Editing a minibinder against a group-specific protein from Bacillales

The target is a group-specific protein from Bacillales.

Target sequence: MLKRVLLHICIFLLFSPNTMAQTQEIQIFDINQDMVIKHLPISTDIQQEVEYILKGINGVYVKYNPIPNTGLMIRIPLEPTIMVRTQWFDDLVDEVTLIFTDHESPYLMVFDDENKPYFLTFKGDTIKLLTLLNFY

Starting binder sequence: MKVKNRDDIFLFIKTLSYFLKVYKEEGKEELLKRYGDEIEEFIEYFFEDVTVEEFLEYIKELLQ

Predicted starting complex, target first:
């Protein structure tokens, strides 16, 4: 039931007003509310902190637990793009989606230049990034 | 596996994670039996030129 409703909601987003990349903005999605709750512009400080996180990539995410009712997904566009060179991913990254769920460490998703998705783990804390995102 | 409609990335992640969980816990045949139509819609919306068989191989690789 819910699965078909989610896909139909996605189709409605196709009919949203013409959205331009007028601002490449960060979106914070609240899993419990099932909606984006906050929009922020990208900034140099946020870009630098995301680069730190990307340099900490240390493996492929493989647990694939179902997304719980609580947590955040944070979509961060990158301008300029960031080159990531690791054994698990080696390409330019134009956005990162960070996934914070209960019961496990955060992980991330990126696309390569052919739009193939990769789910990756990383070392490093996210406290500074979350501070930059939560209060401004 | 080329993804399109990236503006809907939160729906992509949620739906993919759910299919991965069902595959992991109940296997390929049960996933297709229960969600075959939803998988076809998901593929049509989020992927370019990907068959159901190719998607299921991708799922299998992600779980290894």
């Amino acid at each position: 039931m819910l699965k078909r409703v989610l896909l139909h909601i996605c189709i409605f987003l196709l009919f949203s007003p013409n959205t331009m990349a007028q601002t490449q903005e960060i979106q914070i999605f609240d899993i419990n509310q099932d909606m984006v709750i906050k929009h922020l512009p990208i900034s140099t400080d946020i870009q630098q902190e995301v680069e730190y996180i990307l340099k900490g990539i240390n493996g492929v995410y493989v647990k694939y637990n179902p997304i719980p009712n609580t947590g955040l997904m944070i979509r961060i566009p990158l301008e300029p793009t960031i080159m990531v060179r690791t054994q698990w991913f080696d390409d330019l990254v134009d956005e990162v989606t960070l996934i914070f769920t209960d019961h496990e460490s955060p992980y991330l998703m990126v696309f390569d230049d052919e739009n193939k998705p990769y789910f990756l783990t990383f070392k490093g804390d996210t406290i500074k990034l979350l501070t930059l995102l939560n209060f401004y | 596996m080329k993804v399109k409609n990236r503006d809907d990335i939160f729906l992509f992640i949620k739906t993919l994670s759910y299919f991965l969980k069902v595959y992991k816990e109940e296997g390929k045949e049960e996933l297709l039996k229960r969600y075959g139509d939803e998988i076809e819609e998901f593929i049509e919306y989020f992927f370019e030129d990907v068959t159901v068989e190719e998607f299921l191989e991708y799922i299998k690789e992600l779980l290894q």

All structures and binding outcomes here come from computed models of the complex, and none has been measured.

1. Q: What is the expected binding outcome of F10I, made in the starting design, which is the first template? A: Probably greatly diminished binding. Binder Phe10, in the first helix, lies against target Gln27, Phe29, Val36, Met73 and Arg75, all on strands. With isoleucine there, the binder cannot be placed on the target with confidence. A broad, flat ring can span this patch, and the likely problem is that a shorter, branched side chain cannot, although it is also hydrophobic. Phe10 stays.

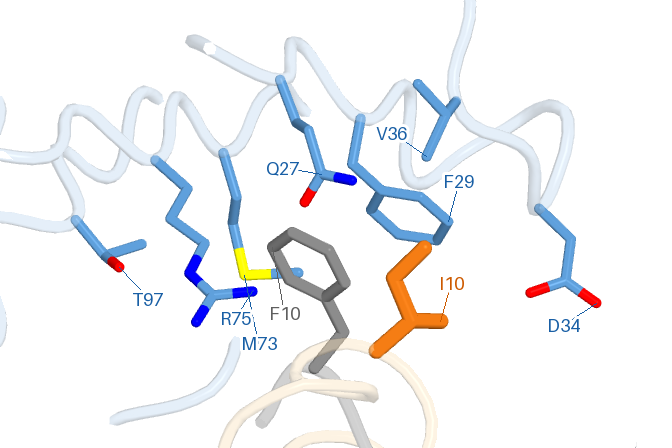
F10I near target Gln27, Phe29, Val36, Met73 and Arg75, with the old side chain gray, the new one orange and target residues blue. Dashes in these pictures mark polar contacts in a single prediction; only those that persist from model to model count as bonds in the text.

2. Q: Should the I9M variant be considered a downgrade from the template? A: Yes, a predicted downgrade. Binder Ile9, in the first helix, nestles against target Arg75, Met109 and Phe111. Methionine keeps Met109 and Phe111 but lets go of Arg75, and binder Tyr35 and Glu38 lose touch with target Lys3. A flexible, unbranched chain seems to fill this space less well than compact isoleucine, which is retained.

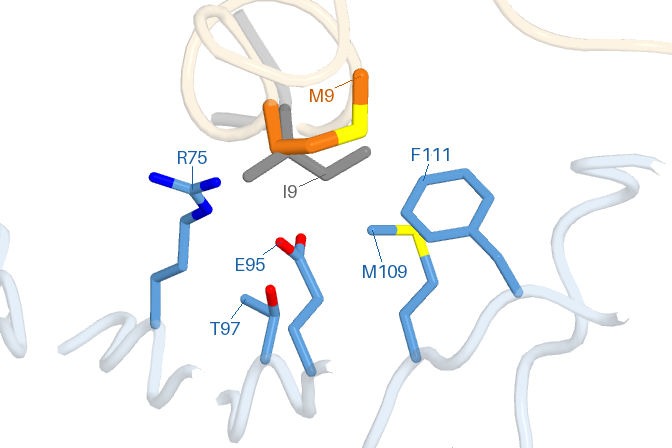
I9M beside target Arg75, Met109 and Phe111.

3. Q: Is I13F expected to be affinity-enhancing or affinity-reducing? A: Expected to be strongly reducing. Binder Ile13, one helical turn past Ile9, fits among target Met73, Thr97, Ile99, Met109 and Phe119. Phenylalanine reaches target Tyr107 but gives up Thr97 and Met109, and the backbone hydrogen bond from binder Arg6 to target Arg75 disappears. The ring is probably too bulky to settle where isoleucine does. The template keeps Ile13.

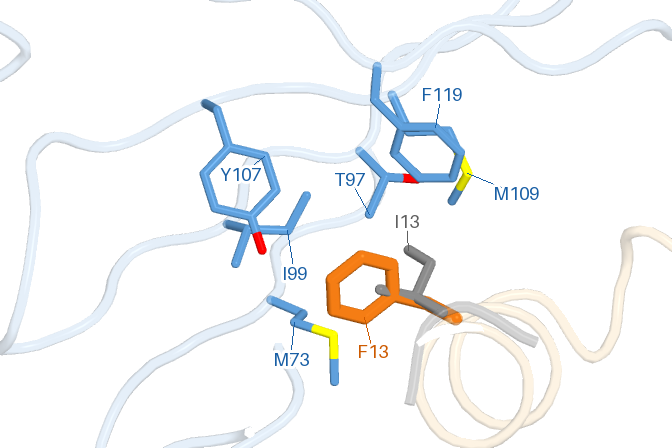
I13F among target Met73, Thr97, Ile99, Tyr107, Met109 and Phe119.

4. Q: In the prediction, does E41D help or hurt? A: Neither. Binder Glu41, in the second helix, only grazes target Leu7, and the shorter aspartate has no lasting partner. Contacts of binder Leu11 with target Cys10 and binder Glu38 with target Lys3 also lapse, suggesting that these touches near the target's N-terminus contribute little. The edit is not carried forward.

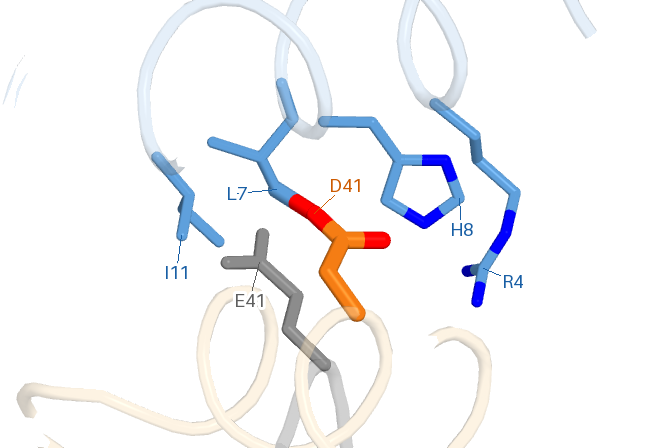
E41D with target Arg4, Leu7, His8 and Ile11.

5. Q: Is the D37E variant predicted to weaken or strengthen the binder's association with the target? A: It is predicted to do neither. Binder Asp37, in the second helix, makes no consistent contact with the target, and neither does glutamate, which carries the same charge on a longer arm. Binder Tyr35 parts from target Lys3 at no evident cost. The template is unchanged.

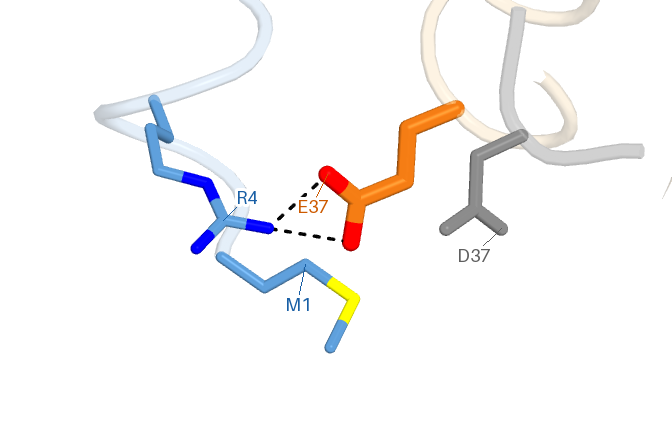
D37E with target Met1 and Arg4.

6. Q: How would you classify the predicted effect of Y45L on interface affinity: enhancing, neutral or detrimental? A: Neutral. Binder Tyr45, in the second helix, rests on target Leu14, whereas leucine finds no stable partner. Binder Leu11, Ile13 and Tyr35 also lose their respective contacts with target Cys10, Ile99 and Lys3. The ring's hydrophobic contact appears dispensable, but with nothing gained, the edit is set aside.

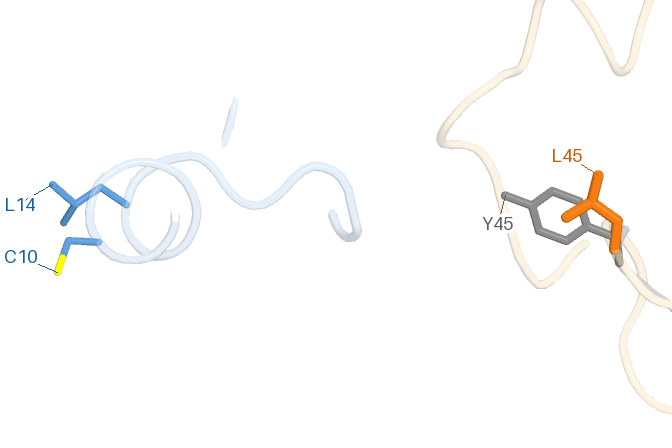
Y45L near target Cys10 and Leu14.

7. Q: What is the expected binding outcome of F12A? A: Probably diminished binding. Binder Phe12, in the first helix, covers target Met109 and Pro117, nonpolar partners well suited to an aromatic ring. Alanine reaches neither. Binder Arg6 settles closer against target Glu95, while binder Glu38 leaves target Lys3, but the lost hydrophobic cover is the likeliest cause of the decline. Phe12 remains.

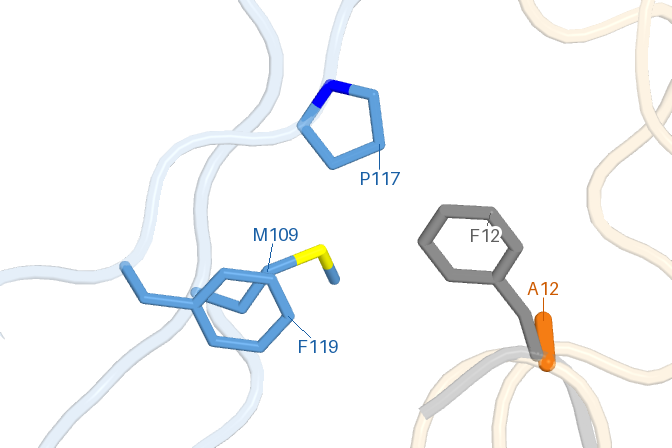
F12A beside target Met109, Pro117 and Phe119.

8. Q: Should the E41A variant be considered a downgrade from the template? A: No, the prediction is essentially a lateral move. Alanine removes both the charge of binder Glu41 and its glancing contact with target Leu7. Since aspartate was equally uneventful, neither length nor charge seems to matter much at this second-helix position. The template stands.

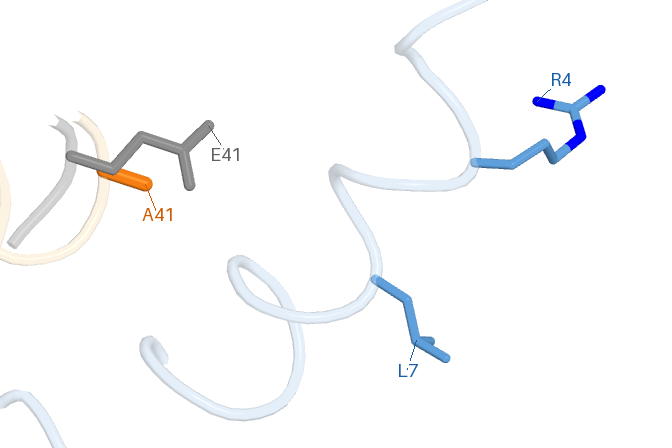
E41A with target Arg4 and Leu7.

9. Q: Is L20V expected to be affinity-enhancing or affinity-reducing? A: Expected to be enhancing. Binder Leu20, in the first helix, leans on Tyr64 in a target loop, and valine preserves that contact. Binder Met1 now meets target Lys116, while binder Leu11 and Tyr35 release target Cys10 and Lys3. A smaller hydrophobic side chain may let the helix sit more comfortably against the loop, though the contacts do not establish this. The L20V variant becomes the template.

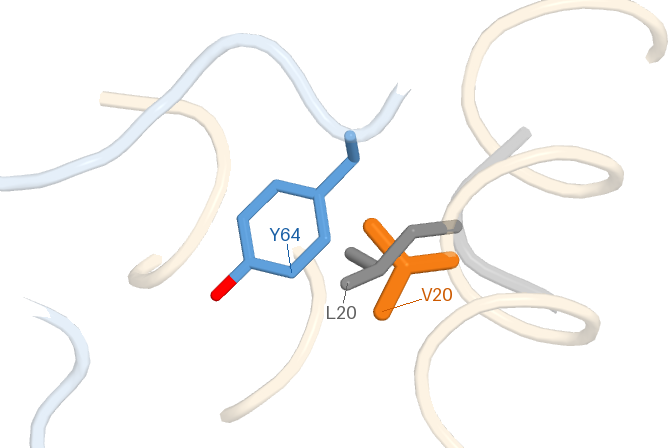
L20V beside target Tyr64.

10. Q: In the prediction, does L16A help or hurt? A: It hurts badly. Binder Leu16, in the first helix, presses against the ring of target Phe119, which binder Ile13 also touches. Alanine is too short to keep any hold on the target. No other contact changes, so the loss probably reflects a gap opened in this hydrophobic cluster. Leu16 is kept.

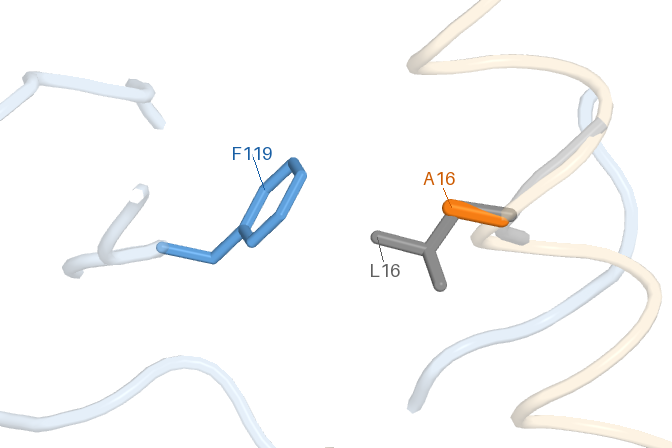
L16A beside target Phe119.

11. Q: Is the E38S variant predicted to weaken or strengthen the binder's association with the target? A: It is predicted to do neither. In the current template, binder Glu38 of the second helix lies along target Lys3 and Leu6, without a salt bridge to the lysine. The small, polar serine drops both contacts, again suggesting that the target's N-terminal stretch offers little grip. The edit is not adopted.

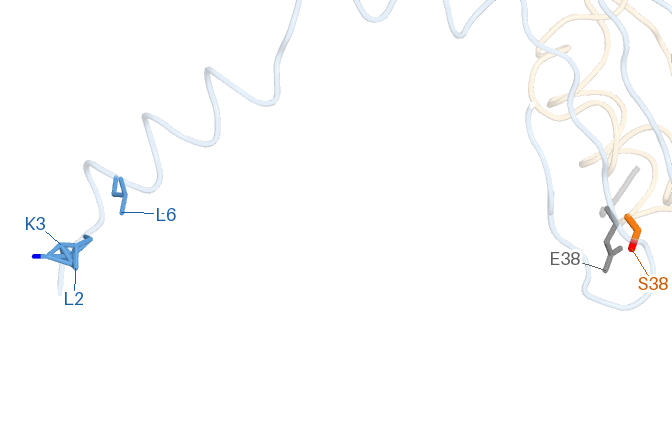
E38S with target Leu2, Lys3 and Leu6.

12. Q: How would you classify the predicted effect of K14R on interface affinity: enhancing, neutral or detrimental? A: Severely detrimental. Binder Lys14, in the first helix, runs its hydrocarbon stem past target Phe29, Ile67 and Met73 and forms a salt bridge with target Asp34. The arginine variant yields no trustworthy bound arrangement, so its contacts cannot be read. Positive charge alone is apparently insufficient, perhaps because the wide guanidinium group does not fit where lysine's slim tip does. Lys14 stays.

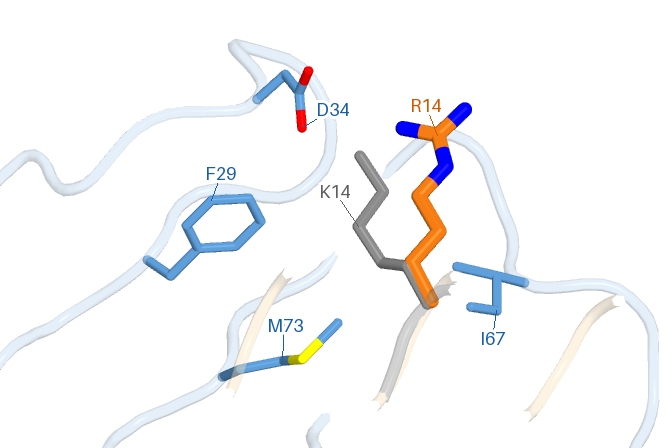
K14R, overlaid on the template's pose, with target Phe29, Asp34, Ile67 and Met73.

13. Q: What is the expected binding outcome of Y45E? A: Probably improved binding. In this template, binder Tyr45 of the second helix no longer touches the target consistently, and glutamate does not either. The contact gained lies elsewhere, a backbone hydrogen bond from binder Asp7 to target Arg75. Leucine at this position was neutral in the earlier template, so the benefit may come from a charged, water-friendly surface rather than simply from losing the ring. The contacts leave the mechanism open. Y45E joins L20V in the template.

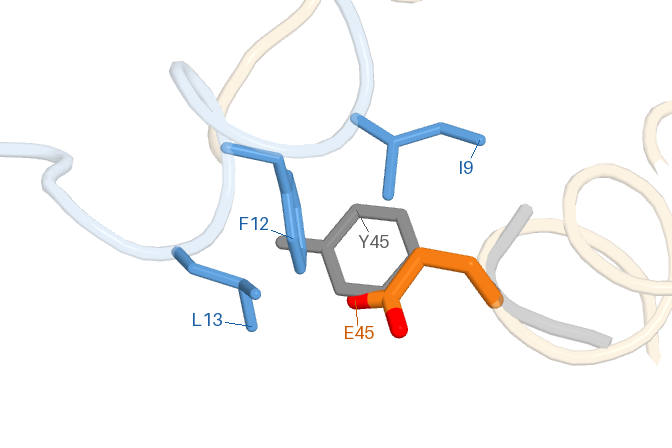
Y45E with target Ile9, Phe12 and Leu13.

14. Q: Should the T15H variant be considered a downgrade from the template? A: No, it is predicted to be about level. Binder Thr15 sits in the first helix but has no regular partner on the target. The larger histidine just brushes target Leu6 and Cys10, apparently too lightly to matter. Thr15 is retained.

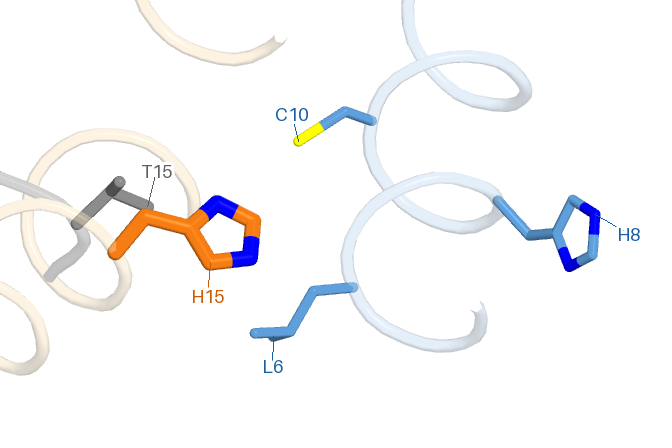
T15H near target Leu6, His8 and Cys10.

15. Q: Is Y18F expected to be affinity-enhancing or affinity-reducing? A: Expected to be neither. Binder Tyr18, in the first helix, touches target Val5. Phenylalanine, the same ring without the hydroxyl, does not maintain that contact. Like other encounters with the target's N-terminal stretch, this one seems expendable. The template stays as it is.

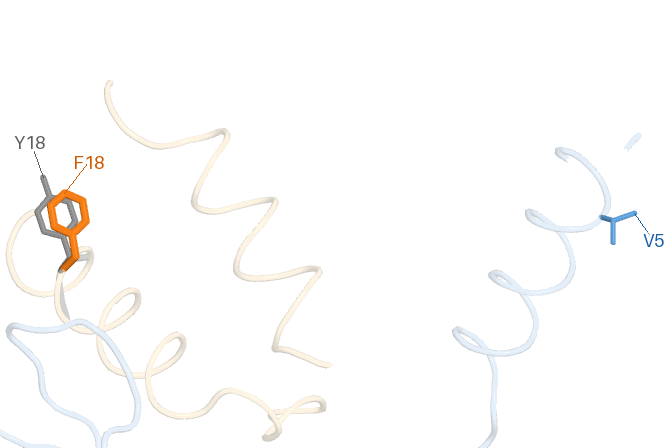
Y18F near target Val5.

16. Q: In the prediction, does K24G help or hurt? A: It hurts. Binder Lys24, late in the first helix, donates a hydrogen bond to the backbone of target Lys63, in the loop that holds Tyr64. Glycine loses that bond and only skims target Tyr64, and the binder shifts on the target. The missing tether could be responsible, as could glycine's tendency to loosen a helix. Lys24 remains.

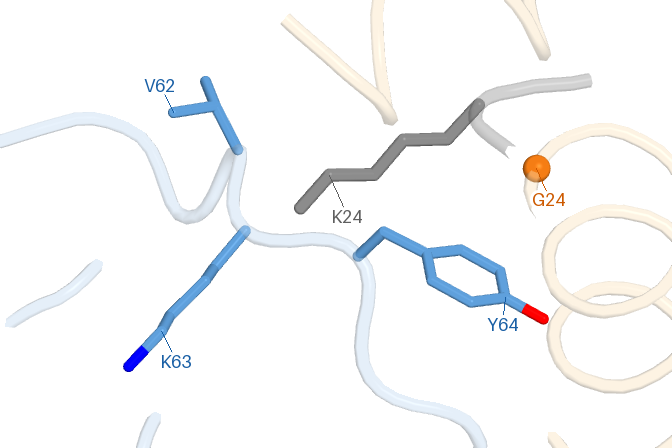
K24G beside target Val62, Lys63 and Tyr64.

17. Q: Is the K21S variant predicted to weaken or strengthen the binder's association with the target? A: It is predicted to strengthen it. Binder Lys21, in the first helix, lies against Pro66 of the same target loop, and serine does too. As no contact is gained or lost, the contacts do not explain the improvement. One possibility is that a short, uncharged side chain meets the proline without confining a long, charged one. K21S is carried into the template.

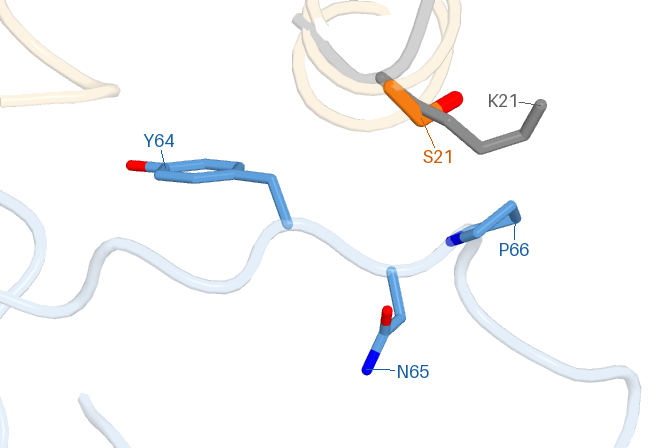
K21S beside target Tyr64, Asn65 and Pro66.

18. Q: How would you classify the predicted effect of E61N on interface affinity: enhancing, neutral or detrimental? A: Neutral. Binder Glu61, in the third helix, forms a salt bridge with target Lys116, which uncharged asparagine cannot replace. Binder Tyr58 also loses its contacts with target Lys116 and Pro117, including a hydrogen bond to the proline's backbone, while binder Lys24 gains a hydrogen bond to target Asn65. Either the gain offsets the losses or these third-helix contacts are worth little. Glu61 is kept.

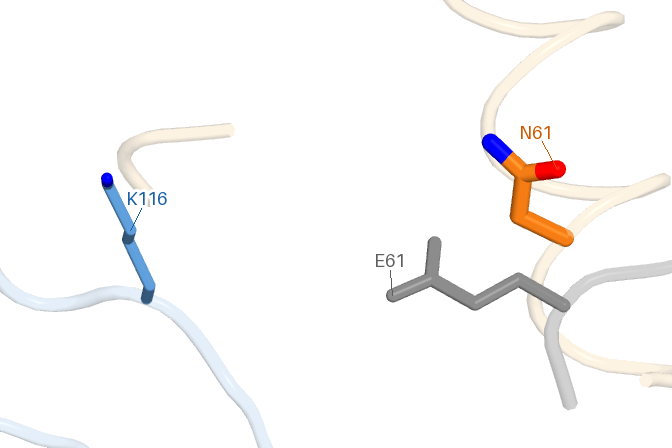
E61N near target Lys116.

19. Q: What is the expected binding outcome of I9F? A: Probably greatly diminished binding. Replacing binder Ile9, phenylalanine keeps target Arg75 and Met109 but loses Phe111, and the binder moves. Binder Phe12 now reaches target Phe111, and binder Leu16 reaches target Ile67 and Pro117. However, binder Val3 loses its backbone hydrogen bonds to target Asn115 and its contact with Pro117. Together with I9M, this suggests a site shaped for a compact, branched side chain, where a ring pushes the binder out of register. Ile9 stays.

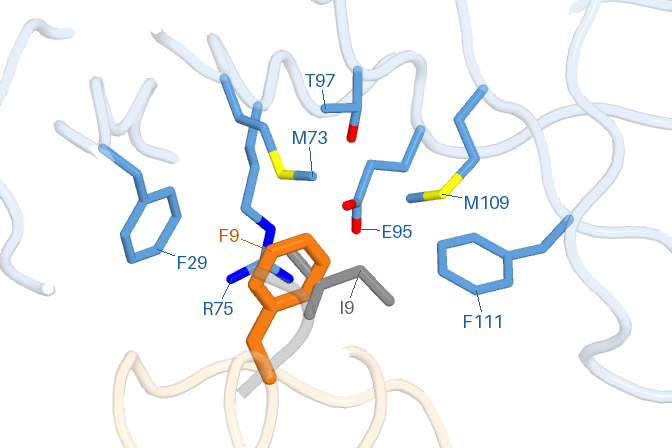
I9F among target Arg75, Glu95, Thr97, Met109 and Phe111.

The best design overall carries L20V, K21S and Y45E, and its predicted binding is far better than that of the starting design, with a confidently modelled interface.

Final binder sequence: MKVKNRDDIFLFIKTLSYFVSVYKEEGKEELLKRYGDEIEEFIEEFFEDVTVEEFLEYIKELLQ

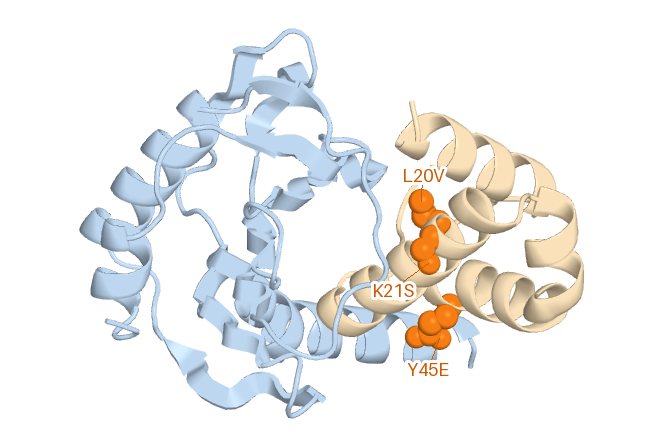
The whole final complex, with the target pale blue, the binder pale orange and the side chains that differ from the start as orange spheres.

What does this target want from a binder? The predictions favor a helix whose side chains closely match the hydrophobic face of the target's strands. On the binder, that means an aromatic ring at position 10 over target Phe29, Val36 and Met73, and compact isoleucines at 9 and 13 around target Met109. It also means substantial hydrophobic side chains at 12, over target Met109 and Pro117, and at 16, against target Phe119. Lysine is favored at 14, where it combines nonpolar contact with a salt bridge to target Asp34.

Along the target loop from Lys63 to Pro66, the predictions favor smaller residues, valine at binder position 20 and serine at 21, with Lys24 reaching the target's backbone. Binder Val3 and Arg6 add hydrogen bonds to target Asn115, and Arg6 forms salt bridges with target Asp94 and Glu95, though neither binder residue was edited. Glutamate is favored at binder position 45, despite making no direct contact.

The edits to avoid, by these predictions, are rings at binder positions 9 or 13, methionine at 9, isoleucine at 10, alanine at 12 or 16, arginine at 14 and glycine at 24. Contacts with the target's N-terminal stretch come and go with little apparent effect, so the predictions favor protecting the close fit of the first helix over pursuing them.